# Mutating a nanobody against a Streptomyces DUF2283 protein

The target was a DUF2283 domain-containing protein from Streptomyces.

Target sequence: MHIDYDRENDTAYVSLVAHVADGAAVRQIPVDGVGADAEVFLDVDASGRLLGIEVIGAGGALPVEVLEQASTG

Starting nanobody (VHH), numbered sequentially along the chain: EVQLVESGGGLVQPGGSLTLSCAASGFTISHYIMAWYRQAPGKKRELVAGIDTGGGTYYMDSVKGRFTISRDNAKNSVYLQMNSLRAEDTAVYYCAAIREGRYLPYVYWGQGTLVTVSS

This is the structural model for those sequences.
């Protein structure tokens, strides 16, 4: 499990698995109520299992210590 | 809550002009390709114009030179200036926000605004 942070675009990705096969993610589910002016999406596979979390506006959604540890992930 | 709210539609005579506006709330358009689509009765929805995050624009051939898309990220809004309107431009116009995801794209849609070009 690792976190990638794109500081230039203020986006983060929380990967629950090391590798996602082509076509494994089939649906992205929006999540309300996280952060300020942020968007959070859950990537799920065909079985509905969580593969990762995409965070737009990550500076307003994730703790600073998480973002500091995530860079270059 | 995420919303895209279109406005500025209405009835206009051929040769006339309208400006459509799309105001976004609940998210920031800066990460999104913004686009206008339209759908006439009995037809498939079609891409009319798009503007990417860097300001690059796209227009379908039939509107090129007549329509201008613009974005104002500070106002979280996108606009479509429609000039020299024709009867074939009659449609419901939809604003869309399109983002490439790590694995999947995501699209937000507006509810649409009706443009009628008629004598």
């Amino acid at each position: 499990m690792h976190i990638d942070y794109d500081r230039e675009n203020d986006t983060a990705y929380v990967s629950l698995v090391a590798h996602v096969a082509d076509g494994a993610a089939v649906r992205q589910i929006p999540v309300d109520g996280v952060g300020a002016d942020a968007e959070v999406f859950l990537d799920v596979d065909a079985s509905g299992r969580l593969l990762g979390i995409e965070v737009i506006g990550a500076g307003g959604a994730l703790p600073v210590e998480v973002l500091e540890q995530a860079s270059t992930g | 809550e995420v919303q895209l709210v279109e406005s500025g539609g209405g009835l206009v005579q051929p040769g006339g002009s309208l400006t459509l506006s799309c105001a976004a709330s609940g998210f920031t358009i800066s990460h999104y390709i913004m686009a206008w689509y339209r759908q006439a009765p009995g037809k498939k929805r079609e891409l009319v114009a798009g503007i990417d995050t860097g300001g690059g624009t796209y227009y379908m051939d039939s509107v090129k030179g007549r329509f201008t898309i613009s974005r104002d990220n500070a106002k979280n809004s996108v606009y479509l200036q429609m000039n020299s309107l024709r009867a074939e431009d009659t449609a419901v116009y939809y604003c869309a926000a399109i983002r490439e995801g790590r694995y999947l794209p995501y699209v937000y849609w507006g509810q649409g605004t009706l443009v009628t070009v008629s004598s």

All structures here were computed, and every verdict rests on a predicted interface score rather than a measured affinity.

## 1. T28->R

The first candidate changed the binder's T28, in CDR1, which only grazed the target's D37. The mutation was predicted to boost binding. R28 packed against D37, probably helped by its longer reach and a positive charge suited to an acidic neighbor, although no salt bridge appeared. R28 was carried forward.

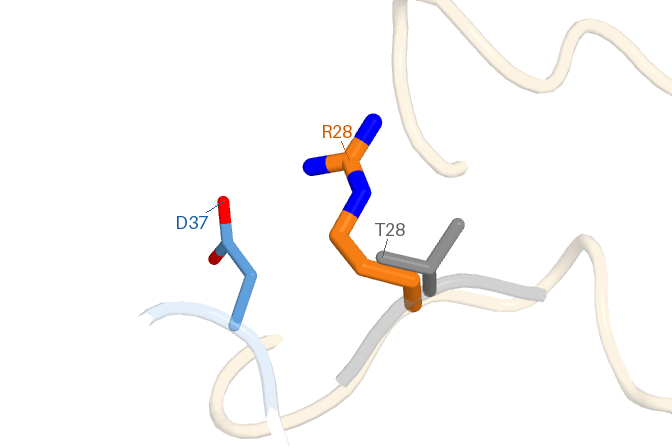
T28->R beside the target's D37, with the old side chain in gray, the new one in orange and target residues in blue. Here and below, any dashes link polar atoms that lie close in one sampled model; the description keeps to bonds found in a majority of the models.

## 2. F27->H

Next door in CDR1, F27 rested against the target's E39. The calculation disfavored histidine relative to the best design so far, and F27 stayed. H27 still lay against E39, but the binder's Y108 lost its hydrogen bond to that glutamate. The phenyl ring may help hold E39 and Y108 in position.

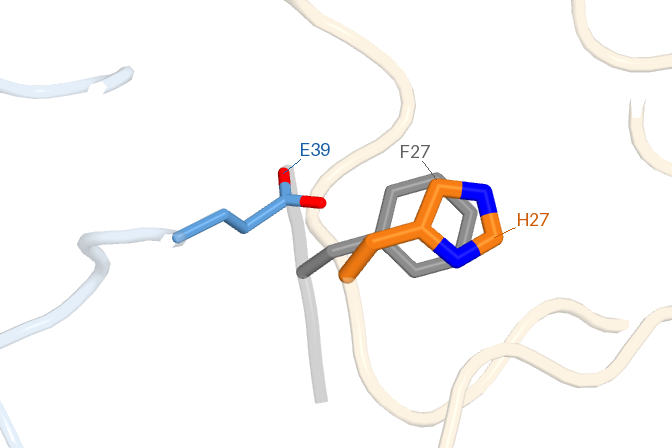
F27->H with the target's E39.

## 3. Y103->R

In CDR3, Y103 sat on a patch formed by the target's Y13, V20 and A25. Arginine here was far inferior by the score and was dropped. The candidate could not be placed reliably on the target, so its contacts were unknown. A flexible, charged side chain is plausibly a poor substitute for a ring on this largely nonpolar surface.

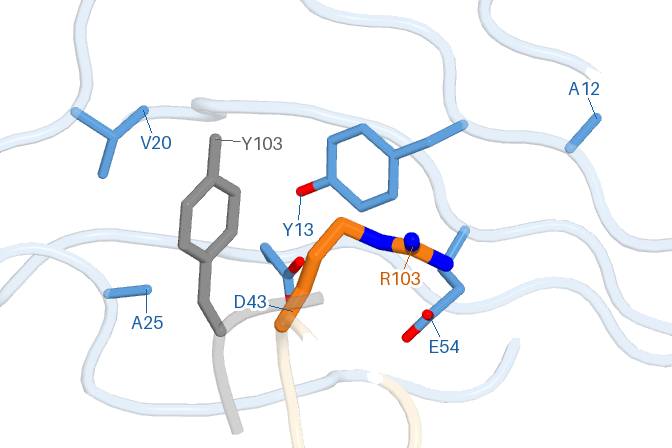
Y103->R laid onto the earlier design's pose, near target residues including Y13, V20 and A25.

## 4. H31->M

The binder's H31, in CDR1, hydrogen-bonded to the backbone of the target's N9 and leaned on I56. Methionine was predicted to diminish binding, so H31 remained. M31 touched both N9 and I56 but lacked the hydrogen bond, and the binder's R28 no longer packed against D37. Either loss could have contributed.

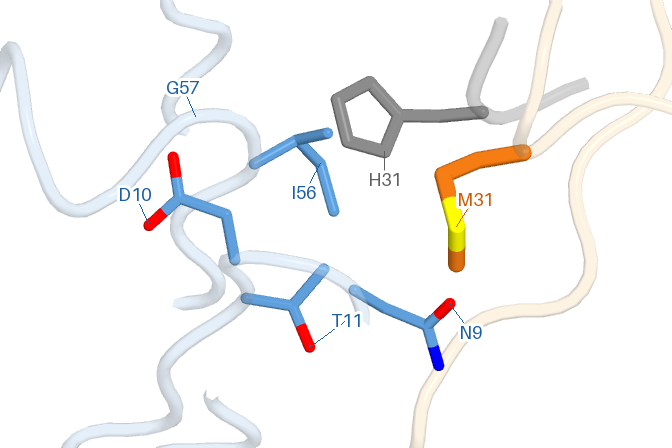
H31->M with the target's N9, D10, T11, I56 and G57.

## 5. Y103->M

This candidate put methionine in place of the CDR3 tyrosine that covered the target's Y13, V20 and A25. It was strongly disfavored by the calculation and was discarded. No trustworthy pose emerged. Since methionine is uncharged and hydrophobic, the result suggested that the patch needs the shape of a flat ring as well as a nonpolar partner.

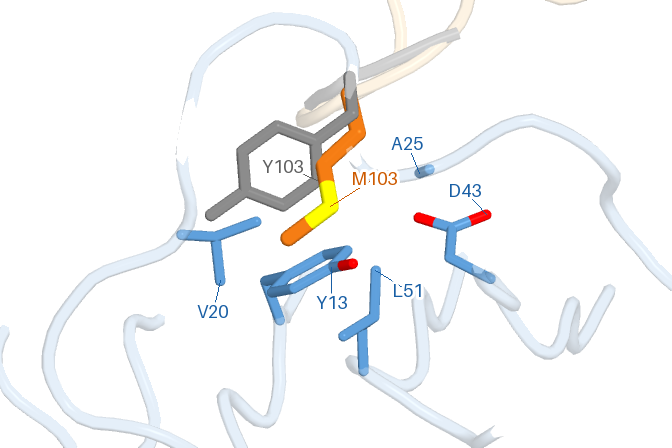
Y103->M with the target's Y13, V20, A25, D43 and L51.

## 6. Y103->F

Phenylalanine removed only the hydroxyl from the binder's Y103, the ring lying on the target's Y13, V20 and A25. The candidate was inferior by the score, though less severely than with arginine or methionine, and Y103 was retained. F103 kept all of those packing partners. The ring thus seemed sufficient to preserve the pose, while the hydroxyl added something the contacts did not explain.

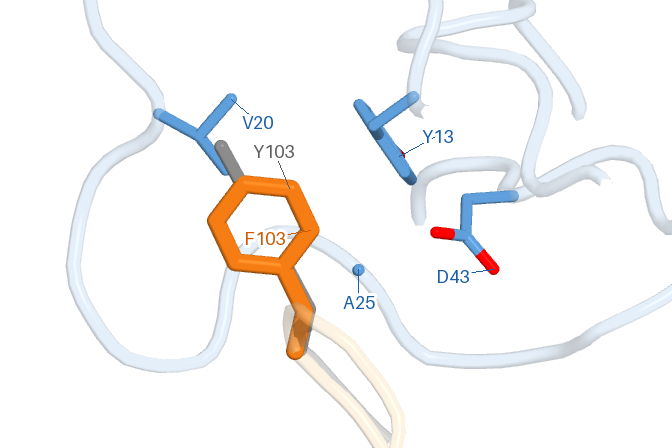
Y103->F with the target's Y13, V20, A25 and D43.

## 7. G101->N

G101, in CDR3, made only glancing contact with the target's E54. Asparagine was predicted to diminish binding sharply, and glycine stayed. The modelled complex was too uncertain to interpret. There may be no room for a side chain here, or the loop may need backbone angles that glycine adopts most easily.

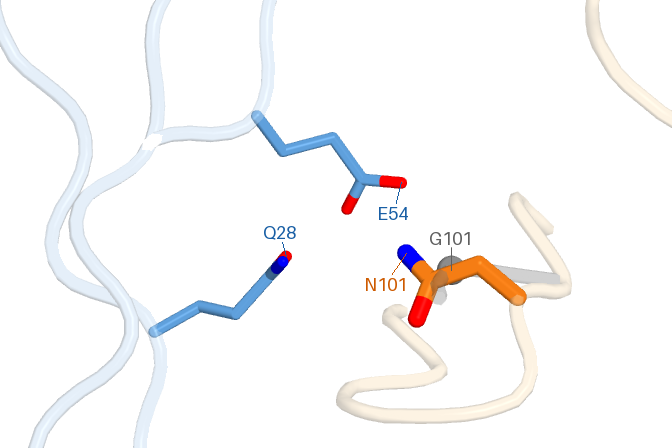
G101->N laid onto the earlier design's pose, with the target's Q28 and E54.

## 8. R102->F

The neighboring R102 formed a salt bridge with the target's D4, lay against Y13 and hydrogen-bonded through its own backbone to E54. The calculation heavily disfavored phenylalanine, which was not kept. The candidate had no dependable binding pose. A phenyl ring might still pack on a tyrosine, but it cannot pair with aspartate, making loss of the salt bridge a likely cause.

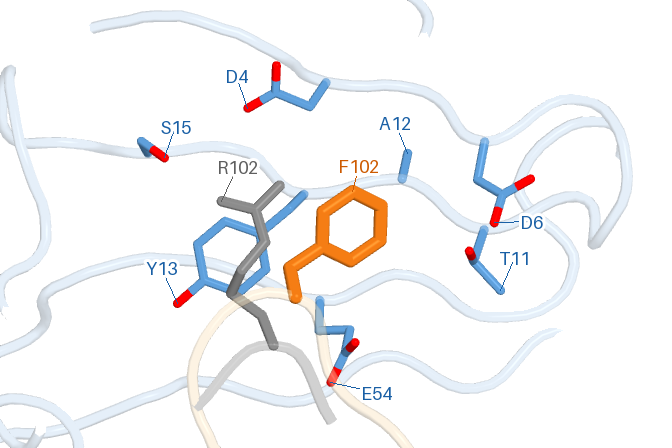
R102->F among target residues including D4, Y13 and E54.

## 9. L104->G

Glycine removed the side chain of L104, a CDR3 residue nestled along the target's A25, V26, R27 and Q28. By the score, this was far inferior to the best design so far, so leucine remained. The binder's placement became uncertain. The mutation probably both removed useful packing and loosened the loop.

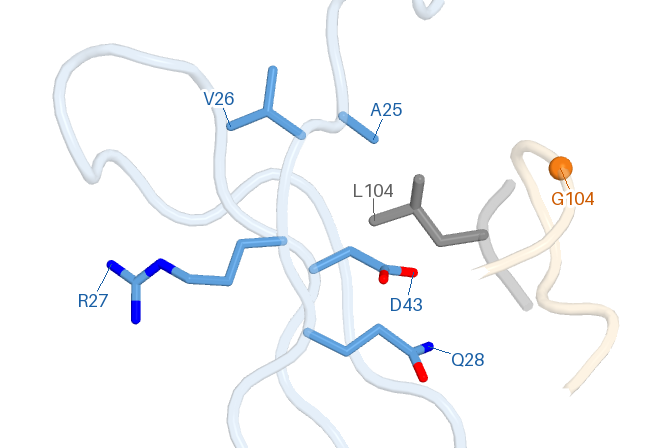
L104->G with the target's A25, V26, R27, Q28 and D43.

## 10. G101->K

Lysine brought a positive charge to CDR3 where G101 had just brushed the target's E54. It was predicted to diminish binding greatly and was set aside. As with asparagine, no reliable pose was found. That two different side chains fared so poorly, one of them complementary in charge to E54, pointed to a constraint on space or backbone shape.

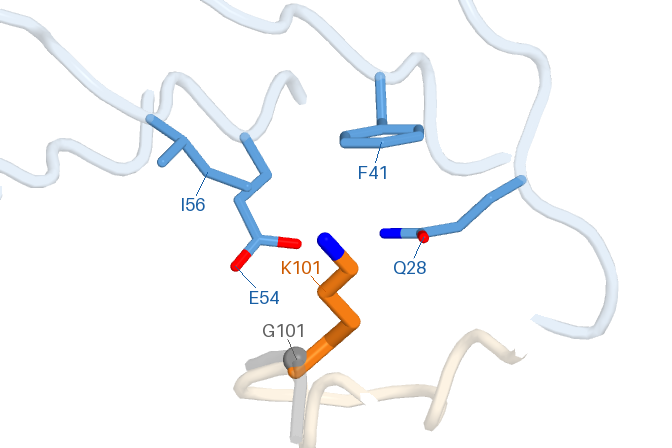
G101->K with the target's Q28, F41, E54 and I56.

## 11. Y106->I

Further along CDR3, Y106 packed against the target's F41 in the best design so far. Isoleucine left the score essentially unchanged and was not adopted. I106 also met F41, suggesting that this contact did not require an aromatic ring.

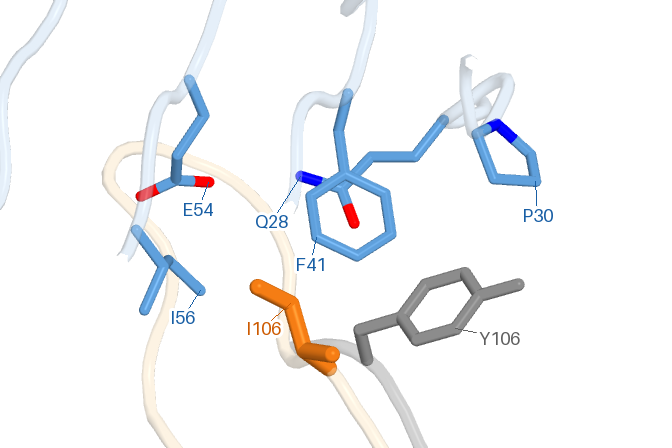
Y106->I near target residues including Q28, P30 and F41.

## 12. Y106->T

The same tyrosine, resting on the target's F41, was next replaced with threonine. This candidate was favored by the calculation and became the best design so far. T106 preserved the F41 contact and added a hydrogen bond to the target's Q28. Threonine is branched like isoleucine but carries a hydroxyl, so the new polar contact was a plausible source of the gain.

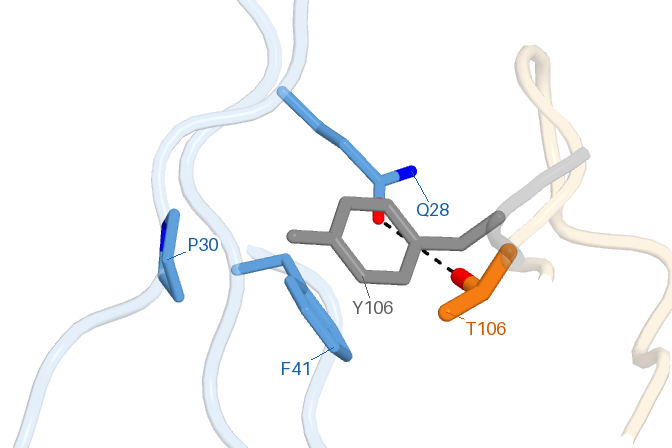
Y106->T with the target's Q28, P30 and F41.

## 13. I33->E

The binder's I33, in CDR1, had no consistent contact with the target. Glutamate proved superior by the score and was carried forward with R28 and T106. E33 made no steady contact either, but the backbone of the binder's L104 gained a hydrogen bond to the target's Q28. An indirect effect on the seating of CDR3 was possible, though the contacts did not reveal a mechanism.

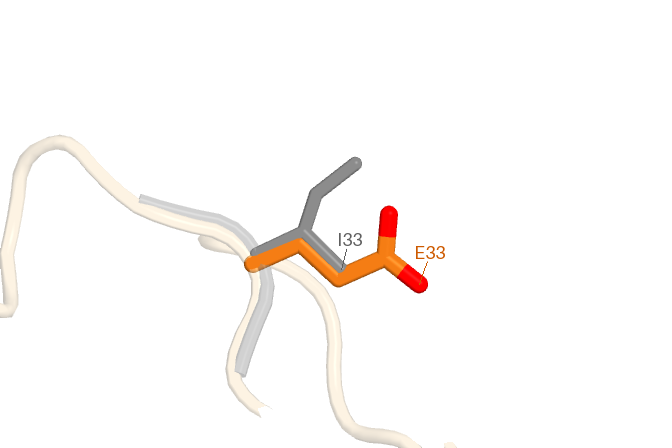
I33->E, with no target residue close enough to be drawn.

## 14. H31->Y

Tyrosine replaced the binder's H31, which touched the target's I56 and hydrogen-bonded to the N9 backbone. The calculation had no clear preference, so histidine stayed. Y31 hydrogen-bonded to the target's D10 instead and packed against I56 and G57. One polar contact apparently made up for another, an exchange that methionine had not offered.

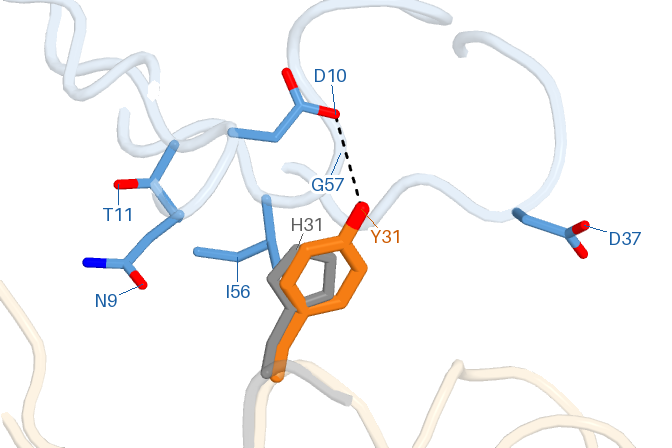
H31->Y among target residues including N9, D10, I56 and G57.

## 15. R28->L

This mutation removed the charge of R28, the CDR1 residue lying against the target's D37. Predicted binding was about the same, and R28 was kept. L28 packed against D37 too. The earlier gain over threonine therefore probably owed more to side-chain size and packing than to charge.

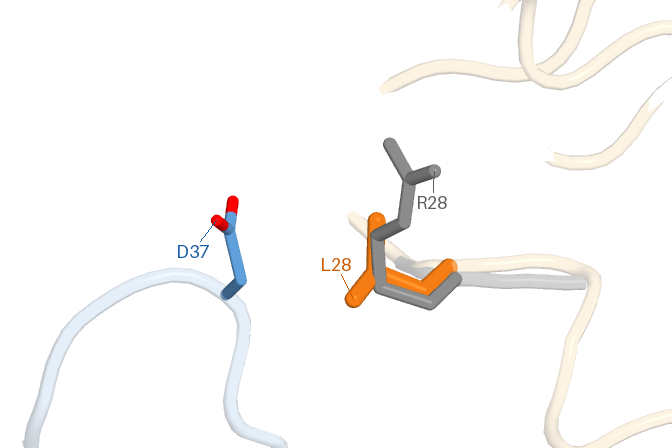
R28->L with the target's D37.

## 16. P105->Q

In CDR3, P105 scarcely reached the target's Q28. With glutamine there, the candidate scored about level with the best design so far, and proline remained. The Q105 backbone hydrogen-bonded to Q28, but the binder's L104 lost its own backbone bond to that residue, and T106 came off the target's F41. The gain and losses seemed to cancel.

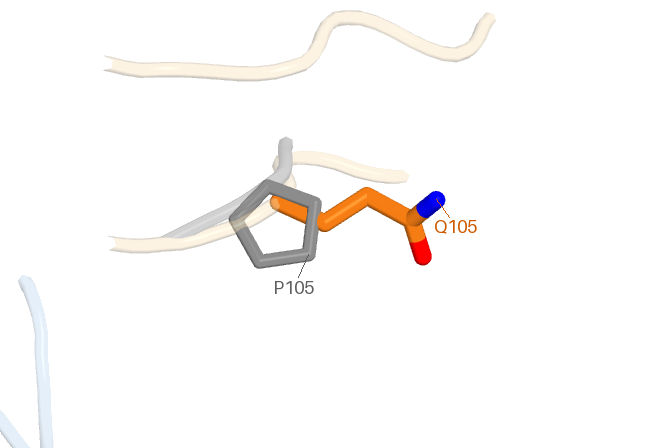
P105->Q, with no target residue near enough to appear.

## The best design and what the predictions favor

The best design overall was candidate 13, carrying T28->R/I33->E/Y106->T. It was far superior to the starting nanobody by the score, and its interface was predicted with moderate confidence.

Final sequence: EVQLVESGGGLVQPGGSLTLSCAASGFRISHYEMAWYRQAPGKKRELVAGIDTGGGTYYMDSVKGRFTISRDNAKNSVYLQMNSLRAEDTAVYYCAAIREGRYLPTVYWGQGTLVTVSS

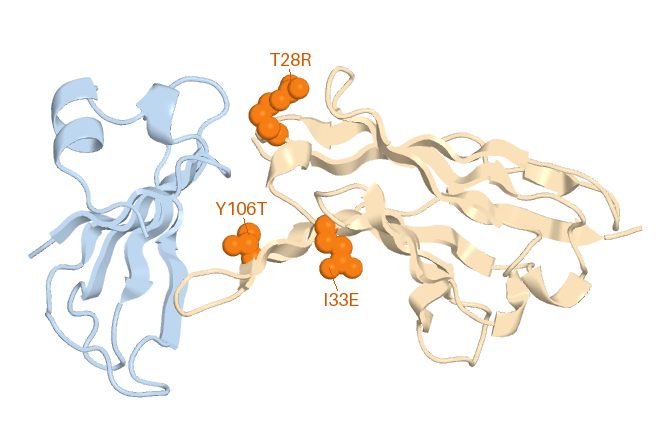
The whole final complex, with the target in pale blue, the binder in pale orange and the side chains that differ from the start as orange spheres.

The predictions favor a binder that keeps the center of CDR3 intact: glycine at 101, arginine at 102 to pair with the target's D4, tyrosine at 103 over Y13, V20 and A25, and leucine at 104 along A25 to Q28. At binder position 106 they prefer threonine, which can both touch the target's F41 and hydrogen-bond to Q28. The binder's R99 forms a modelled salt bridge with E54, and its Y32 and Y108 hydrogen-bond to E39, but these positions were never varied.

In CDR1, the calculation favors phenylalanine over histidine at 27, against the target's E39. Position 28 suits a side chain long enough to reach D37, either arginine or leucine, and position 31 a hydrogen-bonding ring, either histidine or tyrosine. Glutamate is preferred to isoleucine at 33, apparently for indirect reasons.

The changes to avoid most, according to the predictions, are adding a side chain at 101, trading the charge at 102 for a nonpolar ring, giving up the ring at 103 and stripping the side chain from 104.